The target is tubulin-specific chaperone A from Saccharomycetales: MAPSQLEIKTKALGRLIKEESLYQDELKAQEAHVEQLKSSGADQYDLKKQVEVLDDTKNVIPEIRKKIDEAQQSLEEFLKEYQGTEDLTASKENIELAQKILK

The starting binder is a nanobody (VHH): EVQLVESGGGLVQPGGSLRLSCAASGFFFSFAYMSWVRQAPGKGLEWIGRILRSGSADYNPSLKSLVTISRDNSKNTLYLQMNSLRAEDTATYYCAKHAPGSYFSPGDLGALDYWGQGTTVTVSS

Predicted structure:
Amino acid sequence: MAPSQLEIKTKALGRLIKEESLYQDELKAQEAHVEQLKSSGADQYDLKKQVEVLDDTKNVIPEIRKKIDEAQQSLEEFLKEYQGTEDLTASKENIELAQKILK
Amino acid sequence: EVQLVESGGGLVQPGGSLRLSCAASGFFFSFAYMSWVRQAPGKGLEWIGRILRSGSADYNPSLKSLVTISRDNSKNTLYLQMNSLRAEDTATYYCAKHAPGSYFSPGDLGALDYWGQGTTVTVSS
């Protein structure tokens, strides 16, 4: 059975929300790790490499949030015209989560 | 679905060079960290290196002088350039994708959630 358009759009938004959460968790862990390296007097090359990873994570979060905004708008637009009988609980939950992430 | 397809393997003479490619689809390639891993016949997996989305790379220190990893985000393609190849570099070469949020340890093979089928490089006279 091919997934419905509702299912496709709902899961796409959900996947992006999950990825954003994982990168936020990774950002917190990377910040703590960098601070530990500084306080322990770690090698400057190793510290520089970990700071690069941290900066890269900071830069990806706004890009993922842009994708969340796009996916949320696509799902909301689809729901305006939806006349089917599928359960809308997951789609409404994902929209609410996306709105919380974005403001 | 995530797909990774390596290409560019083949027979090469000692001292030669080879560039491998990995075509990616089914995920946001530009967000992902990617790795190359190899397995010589009868041996375990050996991590070669990891590349960040920015193009900055971390390498296995034992291979750093022999390899260069690059990526082209506009073509969803990962590359491995190998130089001064030796018989011991004969292996199947895999590209692999890092799971989101698993970037602490560049050589942690457990952080790789999807793998290609591999391309075989044979270094022989």

The site is a helical surface formed by target residues from L16 to H33 and from K49 to K67. It mixes hydrophobic side chains with charged ones, most of them acidic. Numbering is sequential along each chain and follows no antibody scheme. Every structure and change in binding here is computed, and none has been checked by measurement. Swaps are always in the binder, and each variant is built on and compared with the reference, the best design up to that point.

## Variant 1: F28Y, S102G

Together, F28Y in CDR1 and S102G in CDR3 are expected to strengthen the complex. The starting nanobody cannot be placed reliably on the target, whereas this variant can. Y28 rests against target L16, and G102 makes no lasting contact. With no earlier pose to compare, neither swap can be singled out. Both carry forward into the new reference.

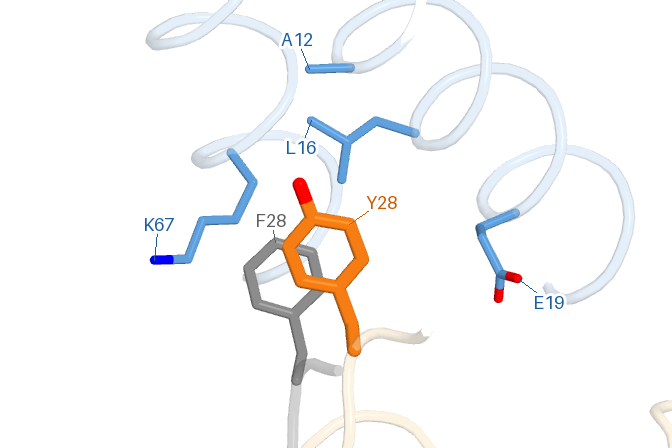
F28Y, with the old side chain in gray, the new one in orange, and target A12, L16, E19 and K67 in blue. The close-ups each come from a single predicted structure, whose polar contacts are dashed; the text counts only contacts that most of the models share.

## Variant 2: G101N, F104L

If CDR3 acquires G101N and F104L, the complex is predicted to be less stable. In the reference, G101 grazes target E26 and F104 lies against target A29, Q30 and H33. The variant has no reliable pose. Leucine may cover that patch less well than a ring, or asparagine may constrain the loop. The reference stands.

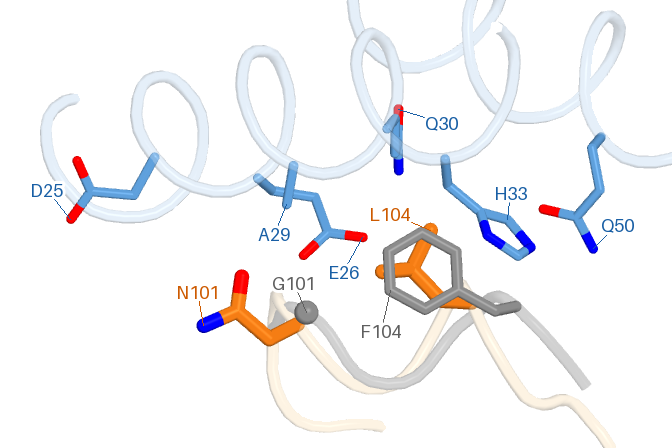
F104L and G101N beside target E26, A29, Q30 and H33.

## Variant 3: P100I, G101R

With P100I and G101R in CDR3, predicted affinity increases. P100 reached only target L22, while I100 spreads across target E19, L22 and Y23, plausibly burying more nonpolar surface. R101, like the glycine before it, only brushes target E26, but the backbone of G102 now hydrogen-bonds to that glutamate.

Elsewhere, binder F31 and R53 stop packing against target Y23. R53 trades its salt bridge with target E26 for one with target E63 and gains a hydrogen bond to the backbone of target D56. Both swaps enter the reference.

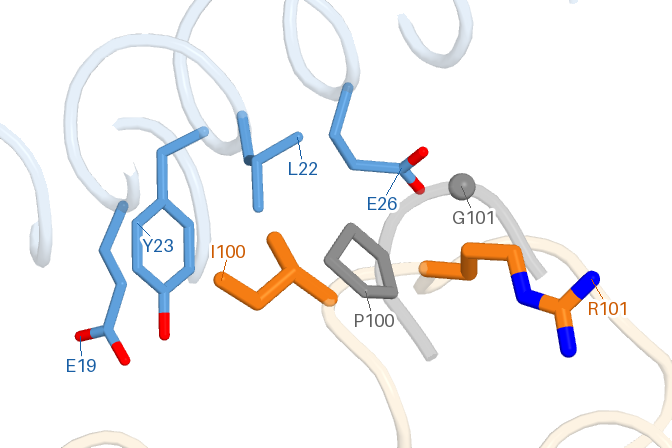
P100I and G101R with target E19, L22, Y23 and E26.

## Variant 4: I100P, G102S, Y103G

The CDR3 swaps I100P, G102S and Y103G are expected to weaken the complex. Proline gives up target E19, S102 loses the backbone hydrogen bond to target E26, and removing the Y103 ring ends its packing against target A29 and H33. Binder R53 also loses its bonds to target E63 and the D56 backbone. New contacts, including a salt bridge from R101 to target D25, apparently do not compensate, and the variant is dropped.

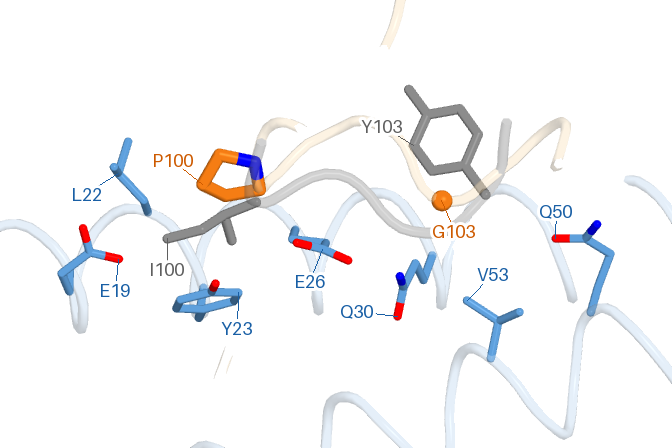
I100P and Y103G near target E19, L22, Y23, Q30, Q50 and V53.

## Variant 5: Y28A, G102H

Assuming the binder takes Y28A and G102H, the modelled complex is less stable. Y28 lay against target L16 and K67, and alanine holds neither. H102 keeps the backbone hydrogen bond to target E26, which makes the missing ring the likelier cause, although binder R53 also loses its bond to the backbone of target D56. Neither swap is kept.

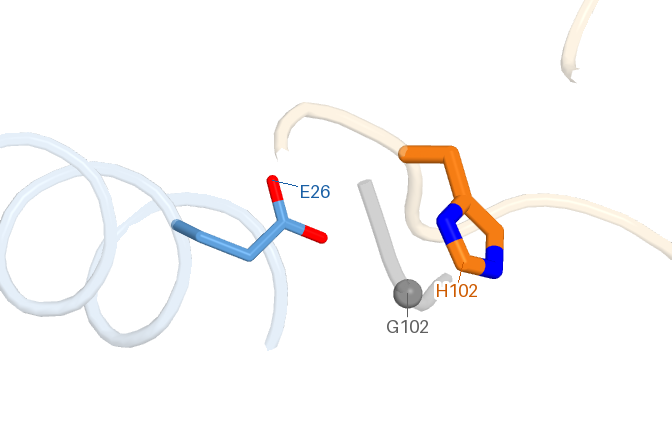
G102H beside target E26, with the old binder laid onto the new pose.

## Variant 6: I100F, G102T

With I100F and G102T, computed affinity decreases. F100 leaves the patch of target E19, L22 and Y23 for E26, suggesting that the ring does not fit where isoleucine did. T102 loses the bond to target E26 and only skims target Q30 and V53. Binder R101 picks up target Y23 and D56, but F31 and R53 lose hydrogen bonds to those residues, respectively. The reference is unchanged.

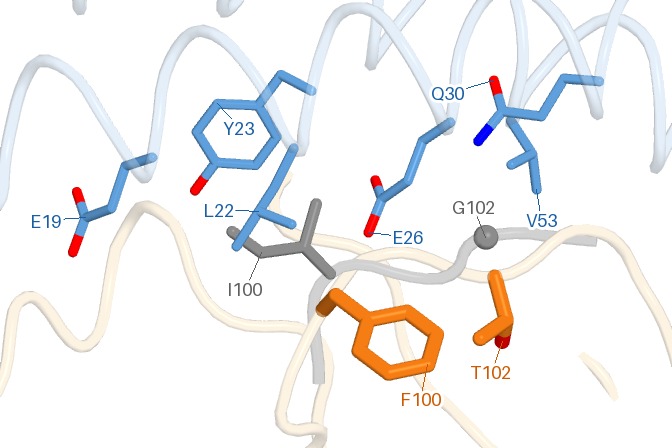
I100F and G102T among target E19, L22, Y23, E26, Q30 and V53.

## Variant 7: F31P, D58G

F31P in CDR1 and D58G in CDR2 are expected to weaken the complex severely, and no dependable pose remains. F31 sat against target V60, E63, I64 and K67, with its backbone hydrogen-bonded to target Y23. D58 formed a salt bridge with target K49. Proline restricts the backbone and lacks an amide hydrogen, while glycine removes the charge, so either could be responsible. Both are discarded.

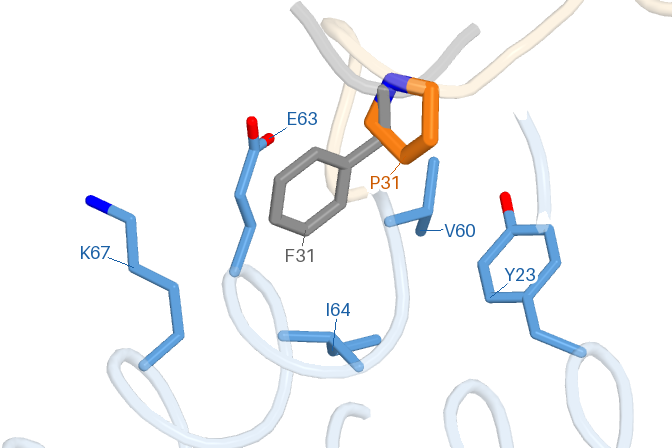
F31P with target Y23, V60, E63, I64 and K67.

## Variant 8: I100F, Y103P

If the binder acquires I100F and Y103P, the complex is predicted to be less stable. P103 preserves the packing against target A29 and H33, but F100 again abandons the isoleucine's patch for target E26. Binder R101 gains contacts with target Y23 and E26, while binder F31, R53 and G102 lose hydrogen bonds. The resemblance to variant 6 casts suspicion on phenylalanine, and the reference stays.

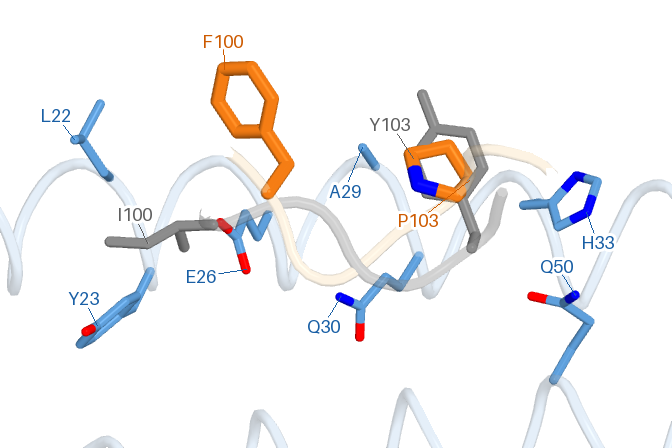
Y103P and I100F alongside target L22, Y23, E26, A29 and H33.

## Variant 9: S56G, I100T, Y103I

With S56G in CDR2 plus I100T and Y103I, predicted affinity falls. Glycine removes the hydrogen bond from S56 to target E52. The smaller, more polar T100 keeps target L22 and Y23 but loses E19. I103 still covers target A29 and H33, so the visible losses lie at the other positions. None of these swaps carries forward.

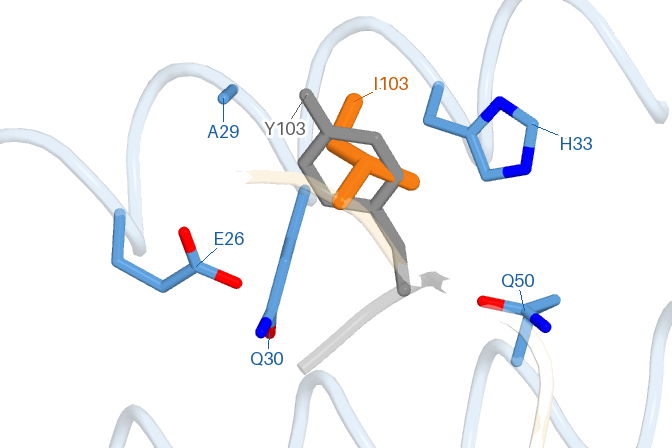
Y103I near target A29, Q30 and H33.

## Variant 10: F31L, I100V

The conservative pair F31L and I100V is expected to weaken the complex. L31 retains the backbone bond to target Y23 and packing with target E63, I64 and K67, but no longer reaches V60. V100 holds target L22 and Y23 without E19. Both side chains are smaller and cover less of the target, which may explain the loss. The reference holds.

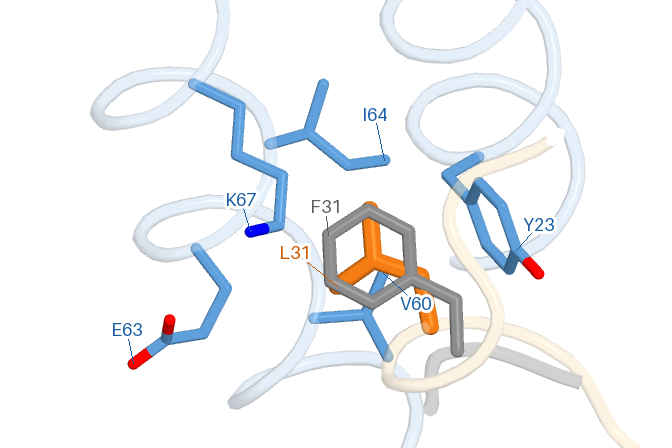
F31L beside target Y23, V60, E63, I64 and K67.

## Variant 11: I100F, R101G

Assuming I100F and R101G, the modelled complex is far less stable, and the binder cannot be placed with confidence. R101 hardly contacts target E26 in the reference, but it made new contacts in both earlier F100 variants. Perhaps it cushioned the loss of isoleucine's packing there in a way that glycine cannot. The variant is set aside.

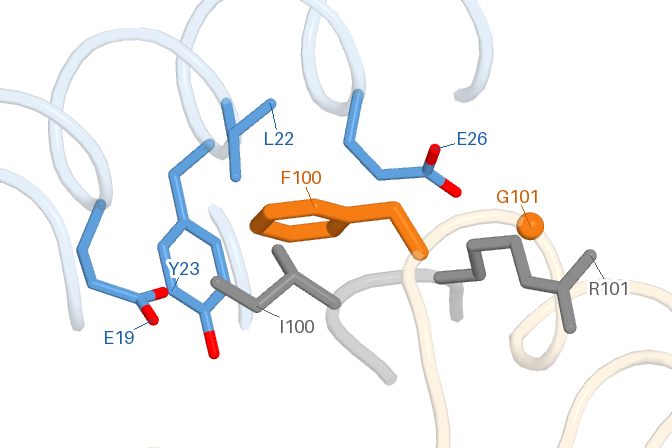
I100F and R101G with target E19, L22, Y23 and E26.

## Variant 12: F31G, R53M, R101G

With F31G, R53M and R101G, one swap in each CDR, computed affinity drops steeply and no reliable pose emerges. R53 lay against target D56 and V60 and formed salt bridges with target D56 and E63, which neutral methionine cannot do. G31 has no side chain to offer the patch around target I64, and G101 removes another positive charge facing an acidic surface. These likely costs cannot be separated, and the reference stands.

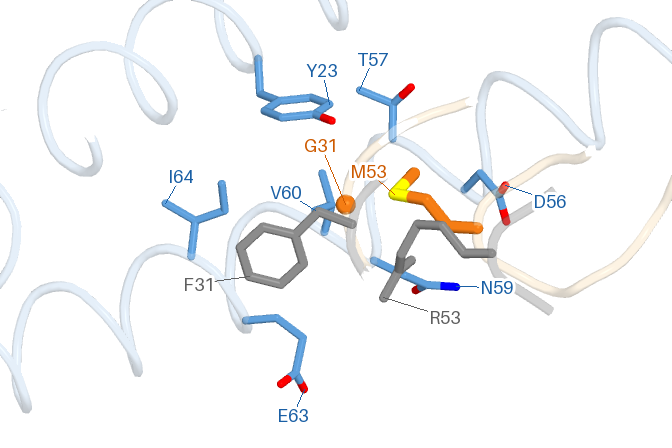
R53M and F31G among target Y23, D56, V60, E63 and I64.

## Variant 13: S56G, D58G

The CDR2 swaps S56G and D58G are expected to weaken the complex greatly. The hydrogen bond to target E52 and the salt bridge to target K49 disappear, and neither glycine finds a lasting partner. These polar contacts seem important, though added loop flexibility could also contribute. The reference keeps S56 and D58.

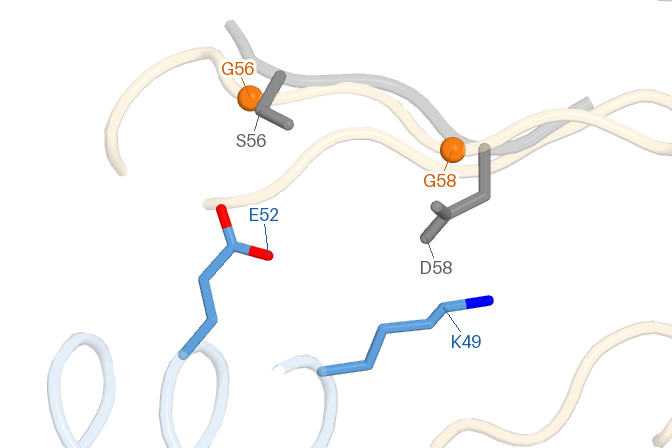
S56G and D58G with target K49 and E52.

## Variant 14: F31T, I100M

If the binder takes F31T and I100M, the complex is predicted to be much less stable. There is no trustworthy pose to inspect. Threonine is probably too short and polar for the patch around target V60 and I64, and flexible methionine may settle less well than isoleucine on target L22 and Y23. Neither is retained.

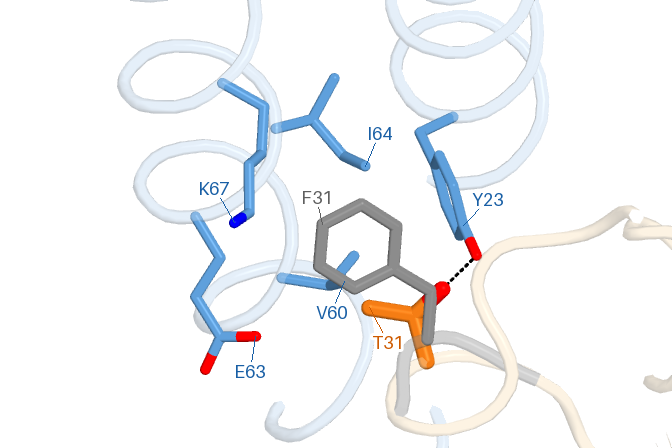
F31T near target Y23, V60, E63, I64 and K67.

## Variant 15: R101L, G102S

With R101L and G102S, predicted affinity decreases. L101 actually touches more than arginine did, lying against target D25 and E26 and bonding to E26 through its backbone. Binder Y103 also gains contacts with target E26 and V53. However, S102 loses the bond to target E26, and binder R53 loses its bonds to target E63 and the D56 backbone. Those losses, or the missing positive charge, may outweigh the gains. The reference is unchanged.

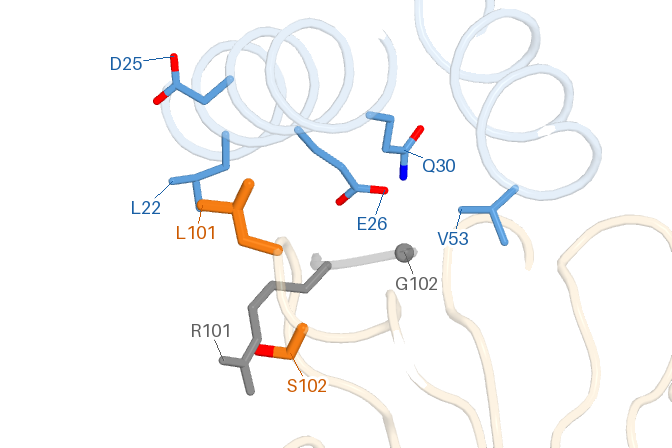
R101L and G102S beside target L22, D25, E26, Q30 and V53.

## Variant 16: F31L, Y33I, F104H

F31L and Y33I in CDR1, with F104H in CDR3, are expected to strengthen the complex greatly. L31 keeps the backbone bond to target Y23 and packing with target I64 and K67, but gives up V60 and E63. Y33 lay against target V53 and D56 and hydrogen-bonded to D56, which I33 merely grazes. H104 brushes target V53, where F104 brushed target Q50.

Binder L52 now settles against target D56, and R101 against target D25 and E26, while R53 loses its bonds to target E63 and the D56 backbone. Smaller side chains may let the loops seat better, but the contacts do not explain so large a gain. All three swaps enter the reference.

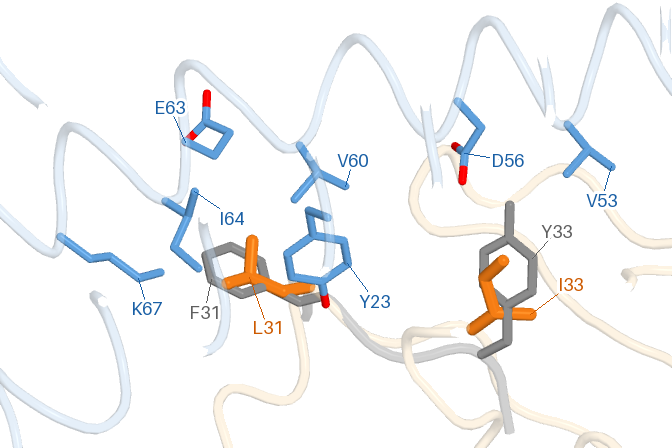
F31L and Y33I with target Y23, V53, D56, I64 and K67.

## Variant 17: R101L, H104Y

Assuming R101L and H104Y, the modelled complex is less stable. In this reference, R101 lies along target L22, D25 and E26 and forms a salt bridge with E26. Leucine keeps that packing without the bridge. Position 104 stays peripheral, exchanging a light touch on target V53 for light touches on target E26 and Q50. The lost charge is therefore the likelier cause, and neither swap is kept.

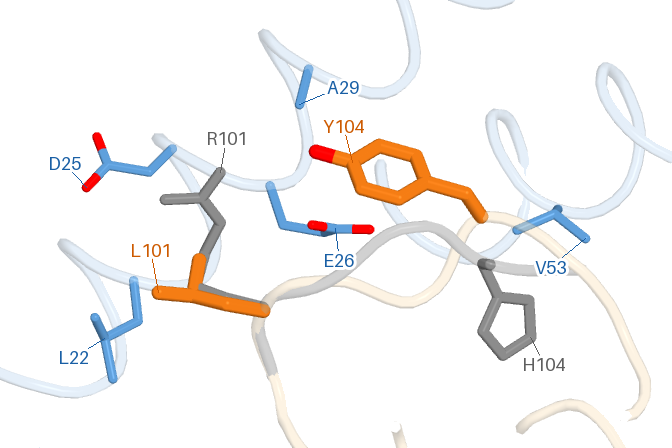
R101L and H104Y near target L22, D25, E26, A29 and V53.

## The final design

Variant 16 is the best design overall: EVQLVESGGGLVQPGGSLRLSCAASGFYFSLAIMSWVRQAPGKGLEWIGRILRSGSADYNPSLKSLVTISRDNSKNTLYLQMNSLRAEDTATYYCAKHAIRGYHSPGDLGALDYWGQGTTVTVSS

It carries F28Y, F31L, Y33I, P100I, G101R, S102G and F104H. It is predicted to bind far better than the starting nanobody, though confidence in its modelled interface is only moderate.

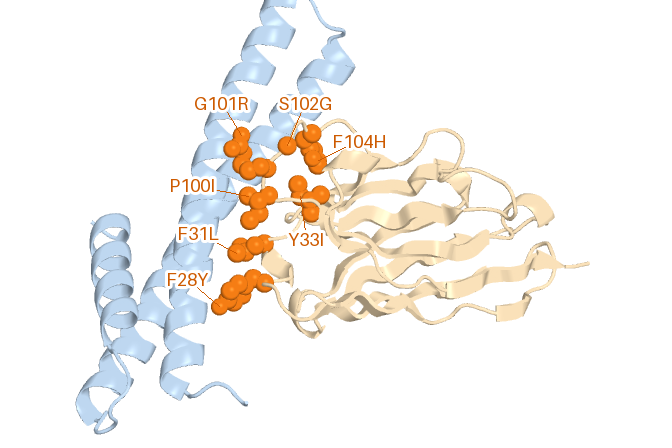
The whole final complex, with the target in pale blue, the binder in pale orange and side chains that differ from the start as orange spheres.

## What the target wants

The predictions favor hydrophobic side chains of the right size for this helical surface. In CDR1, Y28 covers target L16 and K67, while leucine or phenylalanine at 31 meets target I64 and K67 and bonds through its backbone to target Y23. In CDR3, isoleucine is the only residue tried at 100 that is seen to span target E19, L22 and Y23, and Y103 rests against target H33.

They also favor complementary polar groups: R53 against target D56, R101 against target E26, and D58 against target K49. Hydrogen bonds link binder S56 to target E52, the backbones of R53 and S54 to target D56, and the backbone of G102 to target E26. Binder L52 adds packing against target E52 and D56.

The predictions argue against stripping the polar side chains from CDR2, neutralizing either interface arginine, shrinking Y28 to alanine, replacing I100 or G102, or putting proline, glycine or threonine at 31. Tyrosine at 33 and phenylalanine at 104 appear dispensable. Because every variant combines swaps, each of these preferences is an inference from the combinations tried.